# Side-chain changes in a minibinder against the flagellar secretion chaperone FliS

The target was FliS from Zetaproteobacteria: MTGYKSYRGLQVDGAGPLELVRLTYDALIKALAKAQAAEEAKDMAAEADHLSRAIEALIELSTSLNMEAGGKIAASLASLYAYMSRRLLEGQARDSASAIREVLSLAQTLRDGWQQLADAPRVEQRVSQRAAG

The starting binder was: NKEERKRRYKKAKSLLSTIIAFAKVMIKKLEKRSDPEAKELLKKSKELLKKAQKLKKIAEEHPEKLDEIEKEAKEAYAYYIDLYLAFLDYMVNN

Here is the predicted structure of the unmutated complex.
């Protein structure tokens, strides 16, 4: 899987880089879940606070991308993170519940893909290039 | 309706607070860059910050101007979304 090349500072063995990406996805998903609970409780201030943490996680995912080494996969991830950010920000002005639900589902799907990558020995065994930026 | 106006007022202030918070994030990440694109984004982020801070102060001091505040906040927020996406694209590619 070419995902290992999509982030700066990734090492060939993959253990550290995939963990950093996974930790960031965990932070994103945690923030989105808390924003969802706050929205259901009609706590506008808490919802905004948790959404800000989600956006910060998306910034980290985006700015950590290695566009030179990651090719089309890195470009696709960049577009998806921008979409997720836009959806959340537009939702704050309109329909938070729908925006949070959609972005949370996307984040979970992406995290599952990274977990599948971490569990797939043939992908890590095929890594012969540095992912460092 | 008194409750509807209260909700609209709180929402407008929340949008302005979001703009202020993330304009500061953009400024902090851009001020270390020297290329022309970063300088342009930095200039726009600083202008947006000043505008949002001014609108929030007007909102706090003149809540009777709700219609004007709401219009200005929504316009500033739409601009903020576009600026933020341009900032993100810059950071990804630079």
């Amino acid at each position: 899987m070419t995902g290992y090349k999509s982030y700066r500072g990734l090492q060939v063995d993959g253990a550290g880089p995939l963990e950093l990406v996974r930790l960031t996805y965990d932070a994103l998903i945690k923030a989105l879940a808390k924003a969802q609970a706050a929205e259901e409780a009609k706590d506008m201030a808490a919802e905004a606070d948790h959404l800000s943490r989600a956006i910060e996680a998306l910034i980290e995912l985006s700015t950590s991308l290695n566009m030179e080494a990651g090719g089309k996969i890195a470009a696709s991830l960049a577009s998806l993170y921008a979409y997720m950010s836009r959806r959340l920000l537009e939702g704050q002005a309109r329909d938070s519940a729908s925006a949070i639900r959609e972005v949370l589902s996307l984040a979970q799907t992406l995290r599952d893909g990274w977990q599948q990558l971490a569990d797939a020995p043939r992908v890590e065994q095929r890594v012969s290039q540095r992912a460092a930026g | 309706n008194k409750e509807e106006r209260k909700r609209r007022y709180k929402k407008a202030k929340s949008l302005l607070s979001t703009i202020i918070a993330f304009a500061k994030v953009m400024i902090k990440k851009l001020e270390k860059r020297s290329d022309p694109e970063a300088k342009e984004l930095l200039k726009k982020s600083k202008e947006l910050l000043k505008k949002a801070q001014k609108l929030k102060k007007i909102a706090e001091e003149h809540p009777e101007k709700l219609d004007e505040i709401e219009k200005e906040a929504k316009e500033a927020y739409a601009y903020y979304i576009d600026l933020y996406l341009a900032f993100l694209d810059y950071m990804v590619n630079n």

All structures here were modelled, and every effect on binding is a prediction drawn from them rather than a measurement.

## Along the binder's third helix

The first trial put isoleucine in place of Tyr77, and the predicted loss was large. The tyrosine had rested against target Leu89 and Ala93, hydrogen bonding to the Leu89 backbone and to Gln92. Isoleucine kept only the packing on Leu89, and the binder shifted. A short side chain without a hydrogen-bond donor probably could not anchor this end of the helix.

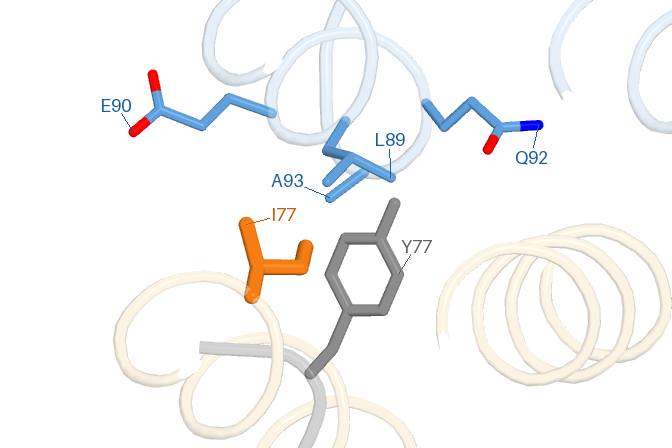
Isoleucine (orange) in place of binder Tyr77 (gray), with target Leu89, Glu90, Gln92 and Ala93 in blue. In every panel, a dashed line is a polar contact in that particular model; some don't hold up in repeat predictions, and the text doesn't count them.

Tyrosine in place of Leu85 was computed to be strongly unfavorable. The leucine had sat against target Ala82 and Arg86, whereas the variant could not be placed reliably on FliS. The ring may have been too bulky, but there were no dependable new contacts to inspect.

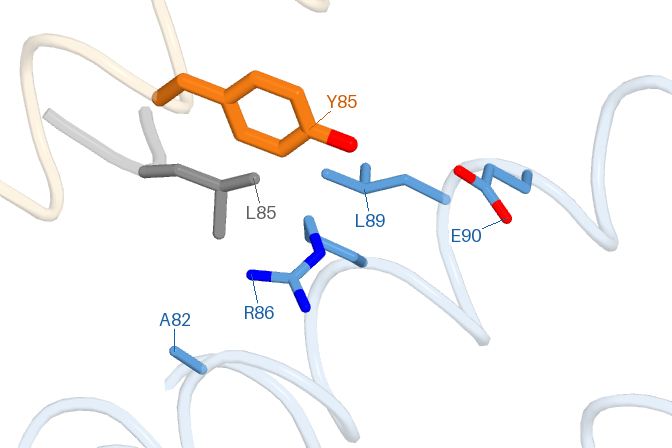
Tyrosine in place of binder Leu85, with target Ala82, Arg86, Leu89 and Glu90.

With phenylalanine in place of Tyr80, the modelled interaction got much stronger. Both rings lay against target Leu89, and the new contacts appeared on the binder's first helix, where Leu15 met target Gln92 and Thr18 hydrogen bonded to it. Removing the hydroxyl may have let the two helices settle better against FliS. This variant became the parent sequence.

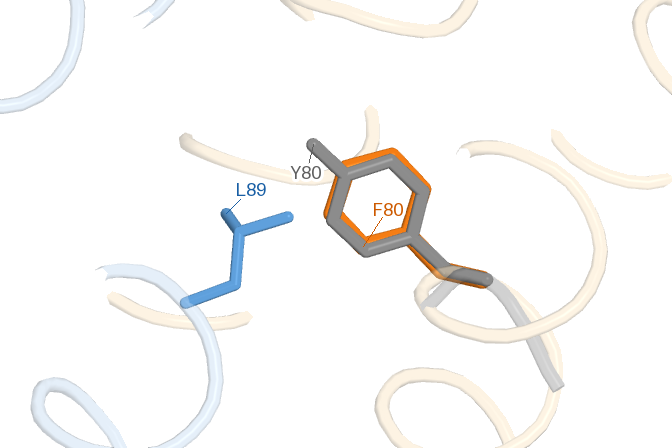
Phenylalanine in place of binder Tyr80, beside target Leu89.

Asparagine in place of Met91 brought a large predicted loss. Either side chain touched target Thr63, so the contacts did not explain the result. One possibility is that the short amide cost more to pull out of water than methionine's flexible, nonpolar chain.

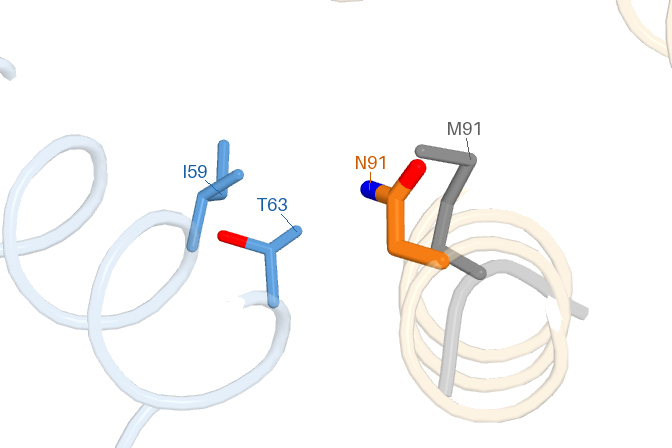
Asparagine in place of binder Met91, with target Ile59 and Thr63.

Next door, phenylalanine in place of Val92 made the modelled interaction much weaker. Valine had nestled among target Ser62, Met67 and Ala78. The ring kept the latter two and reached Leu65 and Ala74, but left Ser62. Other contacts were rearranged too, with binder Lys11 losing target Met44 and binder Leu88 losing target Ile59. Making room for the ring apparently disturbed the fit well beyond its own site.

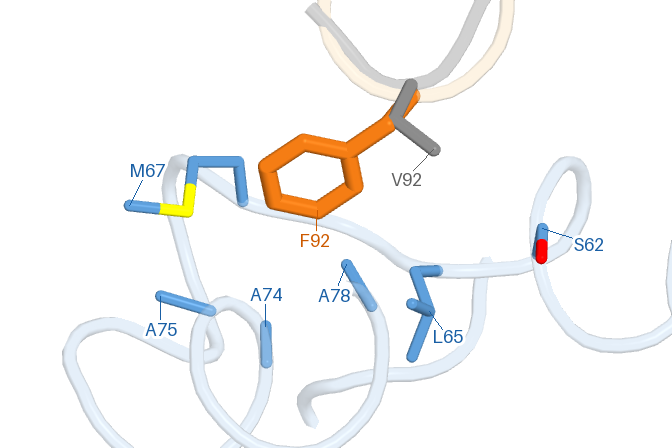
Phenylalanine in place of binder Val92, with target Ser62, Leu65, Met67, Ala74 and Ala78.

Tryptophan in place of Phe87 was also computed to be very unfavorable. The phenylalanine had only grazed target Ile59. Tryptophan lay against target Ser62 and Thr63, but with the binder in a different pose, which suggested that the original arrangement could not readily accommodate the indole.

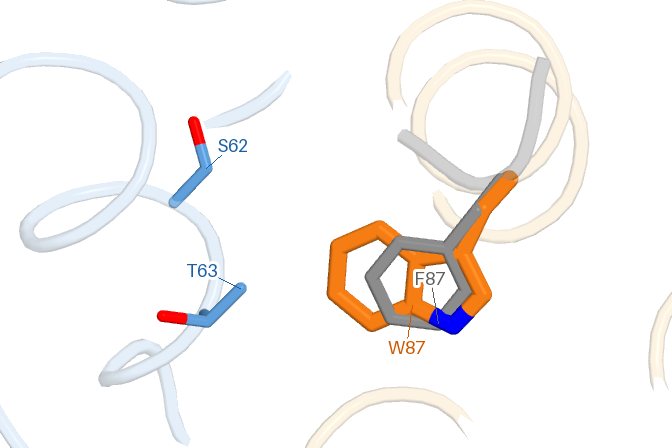
Tryptophan in place of binder Phe87, with the old binder laid onto the new pose beside target Ser62 and Thr63.

## Around target Met44, Leu89 and Gln92

On the first helix, glutamate in place of Lys11 gave a large predicted loss. Lysine had lain along target Met44 and hydrogen bonded to the backbone of target Gln92. Glutamate merely brushed these residues and Ala93, and binder Lys10 also came away from Met44. A shorter chain ending in a carboxylate was probably a poor cover for the methionine.

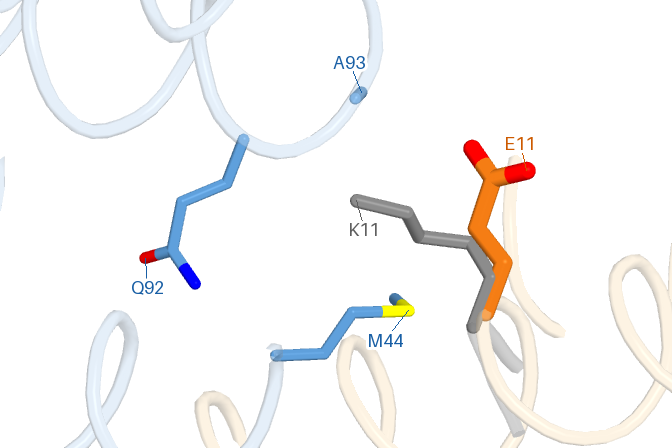
Glutamate in place of binder Lys11, with target Met44, Gln92 and Ala93.

Back on the third helix, phenylalanine in place of Leu85 weakened the modelled interaction. In the parent sequence the leucine leaned on target Arg86, and the ring added target Ala82 and Ser85. Some contacts formed elsewhere, but binder Tyr77 lost its hydrogen bond to target Gln92, while binder Ile81 and Leu88 parted from target Glu90 and Ile59, respectively. Together with the tyrosine trial, this suggested that an aromatic ring here interfered with the seating of the helix.

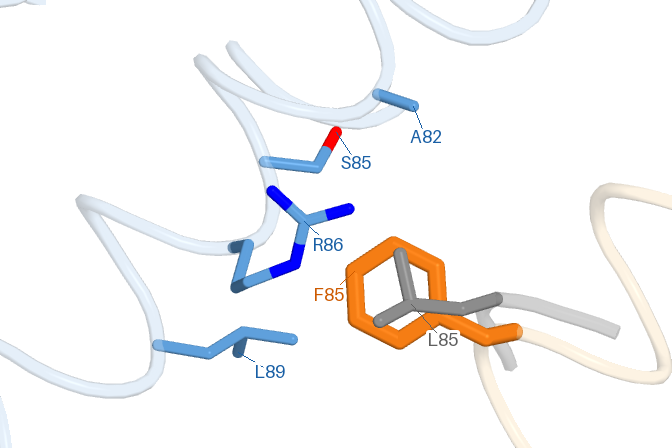
Phenylalanine in place of binder Leu85, with target Ala82, Ser85, Arg86 and Leu89.

Valine in place of Tyr84 was computed to be unfavorable. The tyrosine had spanned target Ile55, Ile59, Ser85 and Leu89, of which valine reached only Leu89. The smaller residue presumably left a gap over this largely hydrophobic patch.

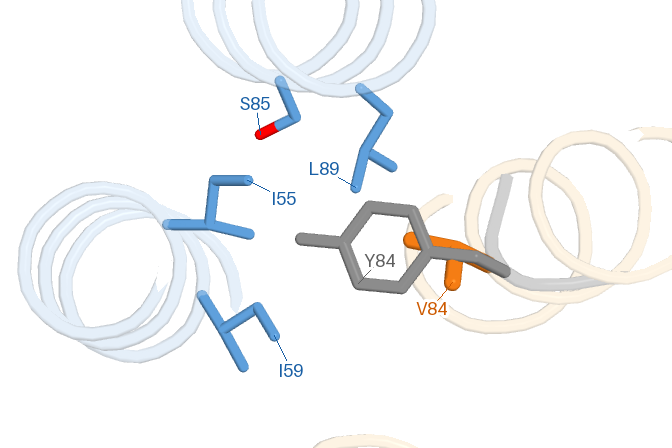
Valine in place of binder Tyr84, with target Ile55, Ile59, Ser85 and Leu89.

Leucine in place of Lys11 left predicted binding essentially unchanged, and lysine was retained. Leucine stayed against target Met44 but gave up the hydrogen bond to the target's Gln92 backbone, while binder Ser14 gained a hydrogen bond to Gln92. Set beside the glutamate trial, this implied that covering Met44 mattered more than carrying a positive charge.

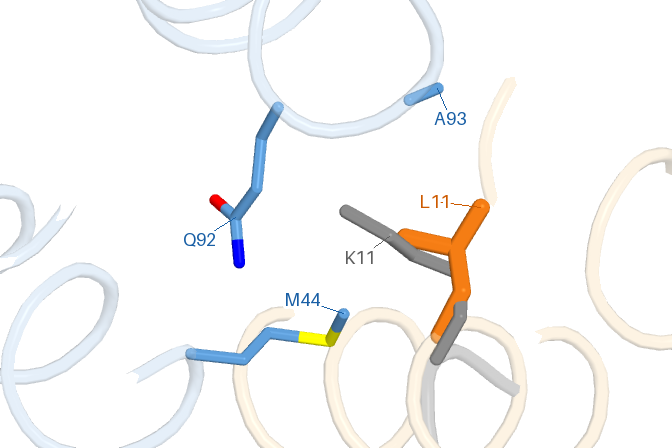
Leucine in place of binder Lys11, with target Met44, Gln92 and Ala93.

One turn along, valine in place of Leu15 produced a large predicted loss. Leucine had reached target Gln92 and Ala93, whereas valine made no consistent contact with FliS. Although the change preserved hydrophobicity, valine is a carbon shorter and branches nearer the backbone, so it probably could not span the distance.

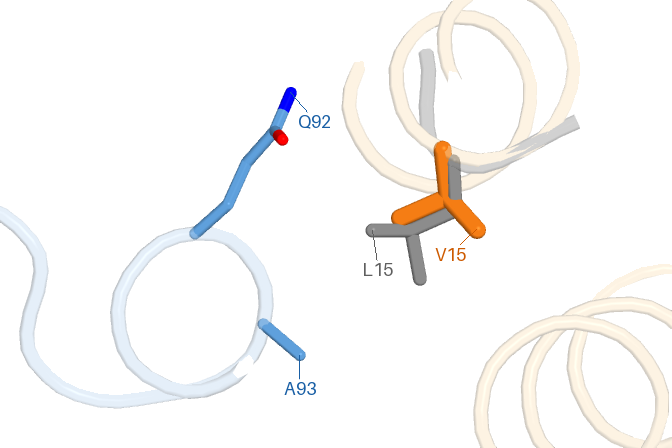
Valine in place of binder Leu15, with target Gln92 and Ala93.

Tryptophan in place of Tyr77 was computed to be about neutral and was not carried forward. It preserved both the packing and the backbone hydrogen bond at target Leu89, and lay against Gln92 instead of Ala93. The hydrogen bonds from binder positions 77 and 18 to target Gln92 disappeared. Given the isoleucine result, the likely requirement was a large ring able to bond to the Leu89 backbone.

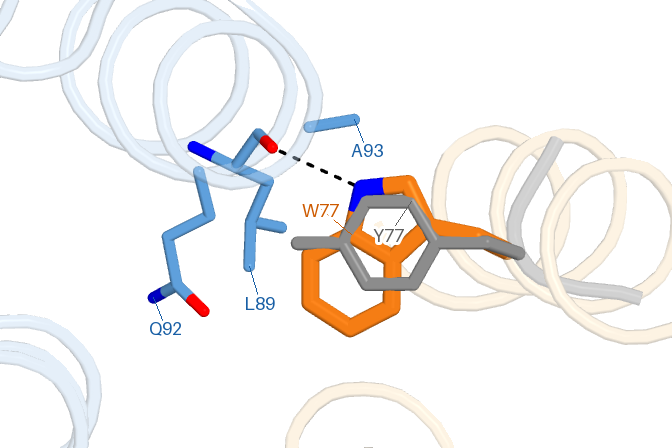
Tryptophan in place of binder Tyr77, with target Leu89, Gln92 and Ala93.

## Along the target from Ser52 to Met67

With glutamate in place of Val92, the modelled interaction got much weaker. Glutamate stayed against target Ser62 and Ala78 and even hydrogen bonded to the serine, but lost valine's contact with Met67. The new bond probably did not repay the cost of bringing a charge into a mostly nonpolar site.

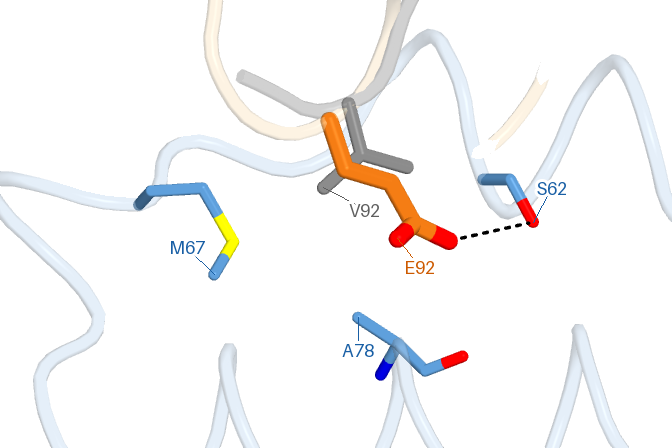
Glutamate in place of binder Val92, with target Ser62, Met67 and Ala78.

Arginine in place of Phe22, on the first helix, made no appreciable difference to predicted binding. The ring had covered target Ser52, Ile55, Glu56 and Ile59. Arginine left Ile59 but kept Ile55, hydrogen bonded to Ser52 and formed a salt bridge with Glu56. These polar gains seemed to offset the lost packing and the loss of binder Tyr77's bond to target Gln92. The parent sequence stayed as it was.

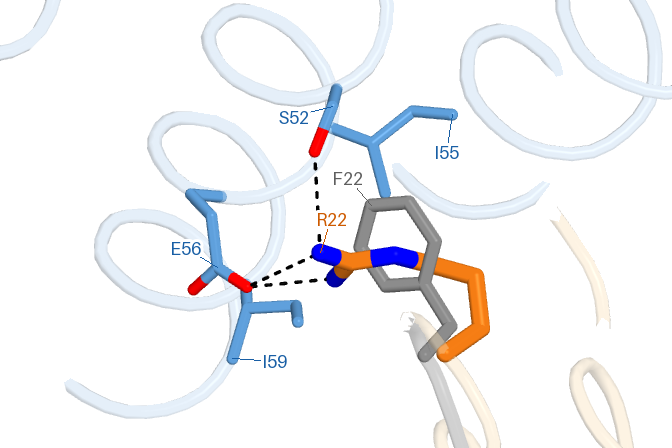
Arginine in place of binder Phe22, with target Ser52, Ile55, Glu56 and Ile59.

Isoleucine in place of Phe22 gave a predicted gain and joined Phe80 in the parent sequence. Of the ring's partners it kept only target Ser52 and Ile55. However, binder Val25 now met target Glu56, binder Phe87 settled onto target Ile59, and binder Ser14 made a backbone hydrogen bond with target Gln92, although binder Lys10 left target Met44. The smaller side chain may have allowed the surrounding surfaces to close up.

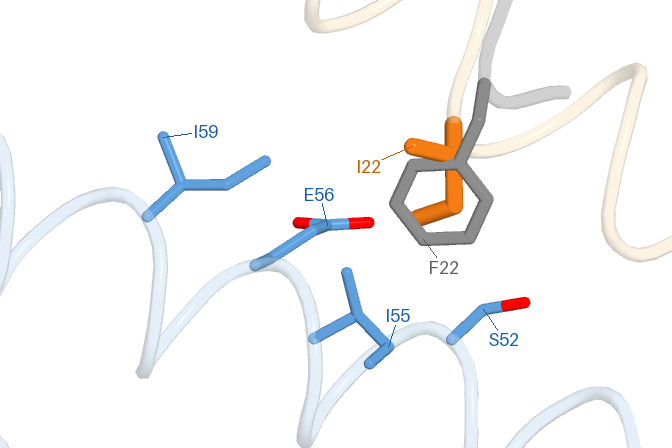
Isoleucine in place of binder Phe22, with target Ser52, Ile55, Glu56 and Ile59.

Arginine in place of Tyr84 was computed to be unfavorable. Like the tyrosine in this parent sequence, it hydrogen bonded to target Ser85 and touched Leu89, but it no longer covered Ile55 and Ile59. Binder Ser14, Ile81 and Leu85 lost contacts as well. Valine had missed the same target isoleucines, pointing to the ring's broad hydrophobic face as its likely contribution.

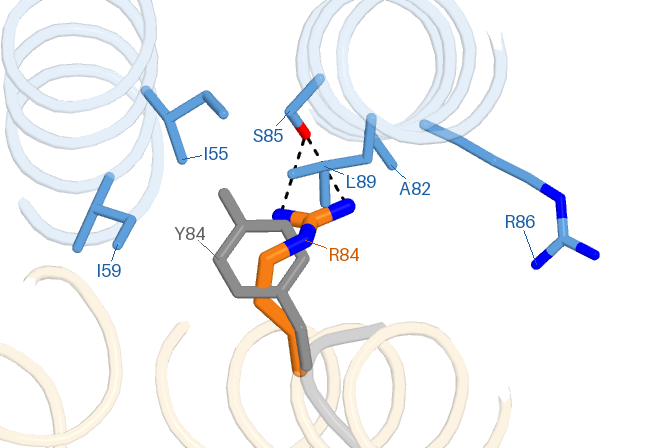
Arginine in place of binder Tyr84, with target Ile55, Ile59, Ser85 and Leu89.

## The whole interface

The best design combined phenylalanine in place of Tyr80 with isoleucine in place of Phe22. Its interface was modelled with confidence, and the predicted gain over the start was large.

Its sequence was: NKEERKRRYKKAKSLLSTIIAIAKVMIKKLEKRSDPEAKELLKKSKELLKKAQKLKKIAEEHPEKLDEIEKEAKEAYAYFIDLYLAFLDYMVNN

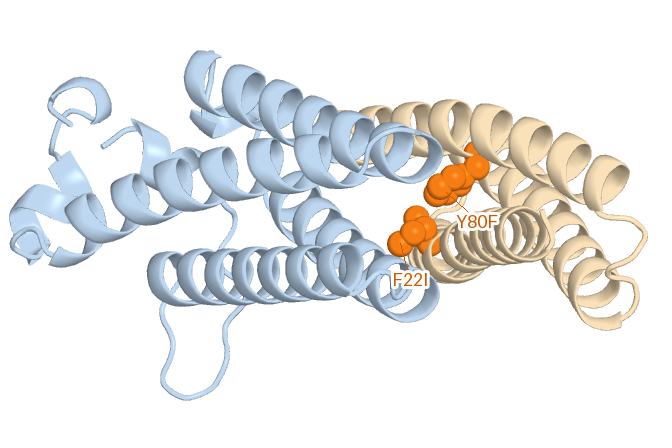
The final complex, with FliS pale blue, the binder pale orange and the changed side chains, Ile22 and Phe80, as orange spheres.

The predictions favored a binder that covered target Leu89 and the nearby Ile55 and Ile59 with aromatic rings from its third helix. That meant tyrosine or tryptophan at binder position 77 to bond to the Leu89 backbone, phenylalanine over tyrosine at 80, and tyrosine over valine or arginine at 84. Farther along, they favored leucine at 85, methionine at 91 and a compact valine at 92 against target Met67 and Ala78.

On the first helix, the models preferred lysine or leucine at 11 to cover target Met44, leucine at 15 to reach target Gln92 and Ala93, and isoleucine at 22 against target Ser52 and Ile55. They disfavored aromatic rings at binder positions 85 and 92, tryptophan at 87, glutamate at 11 or 92, and the shorter side chains tried at 15, 77, 84 and 91. Extra contacts from a bulkier residue brought no predicted benefit when the rest of the interface had to rearrange around it.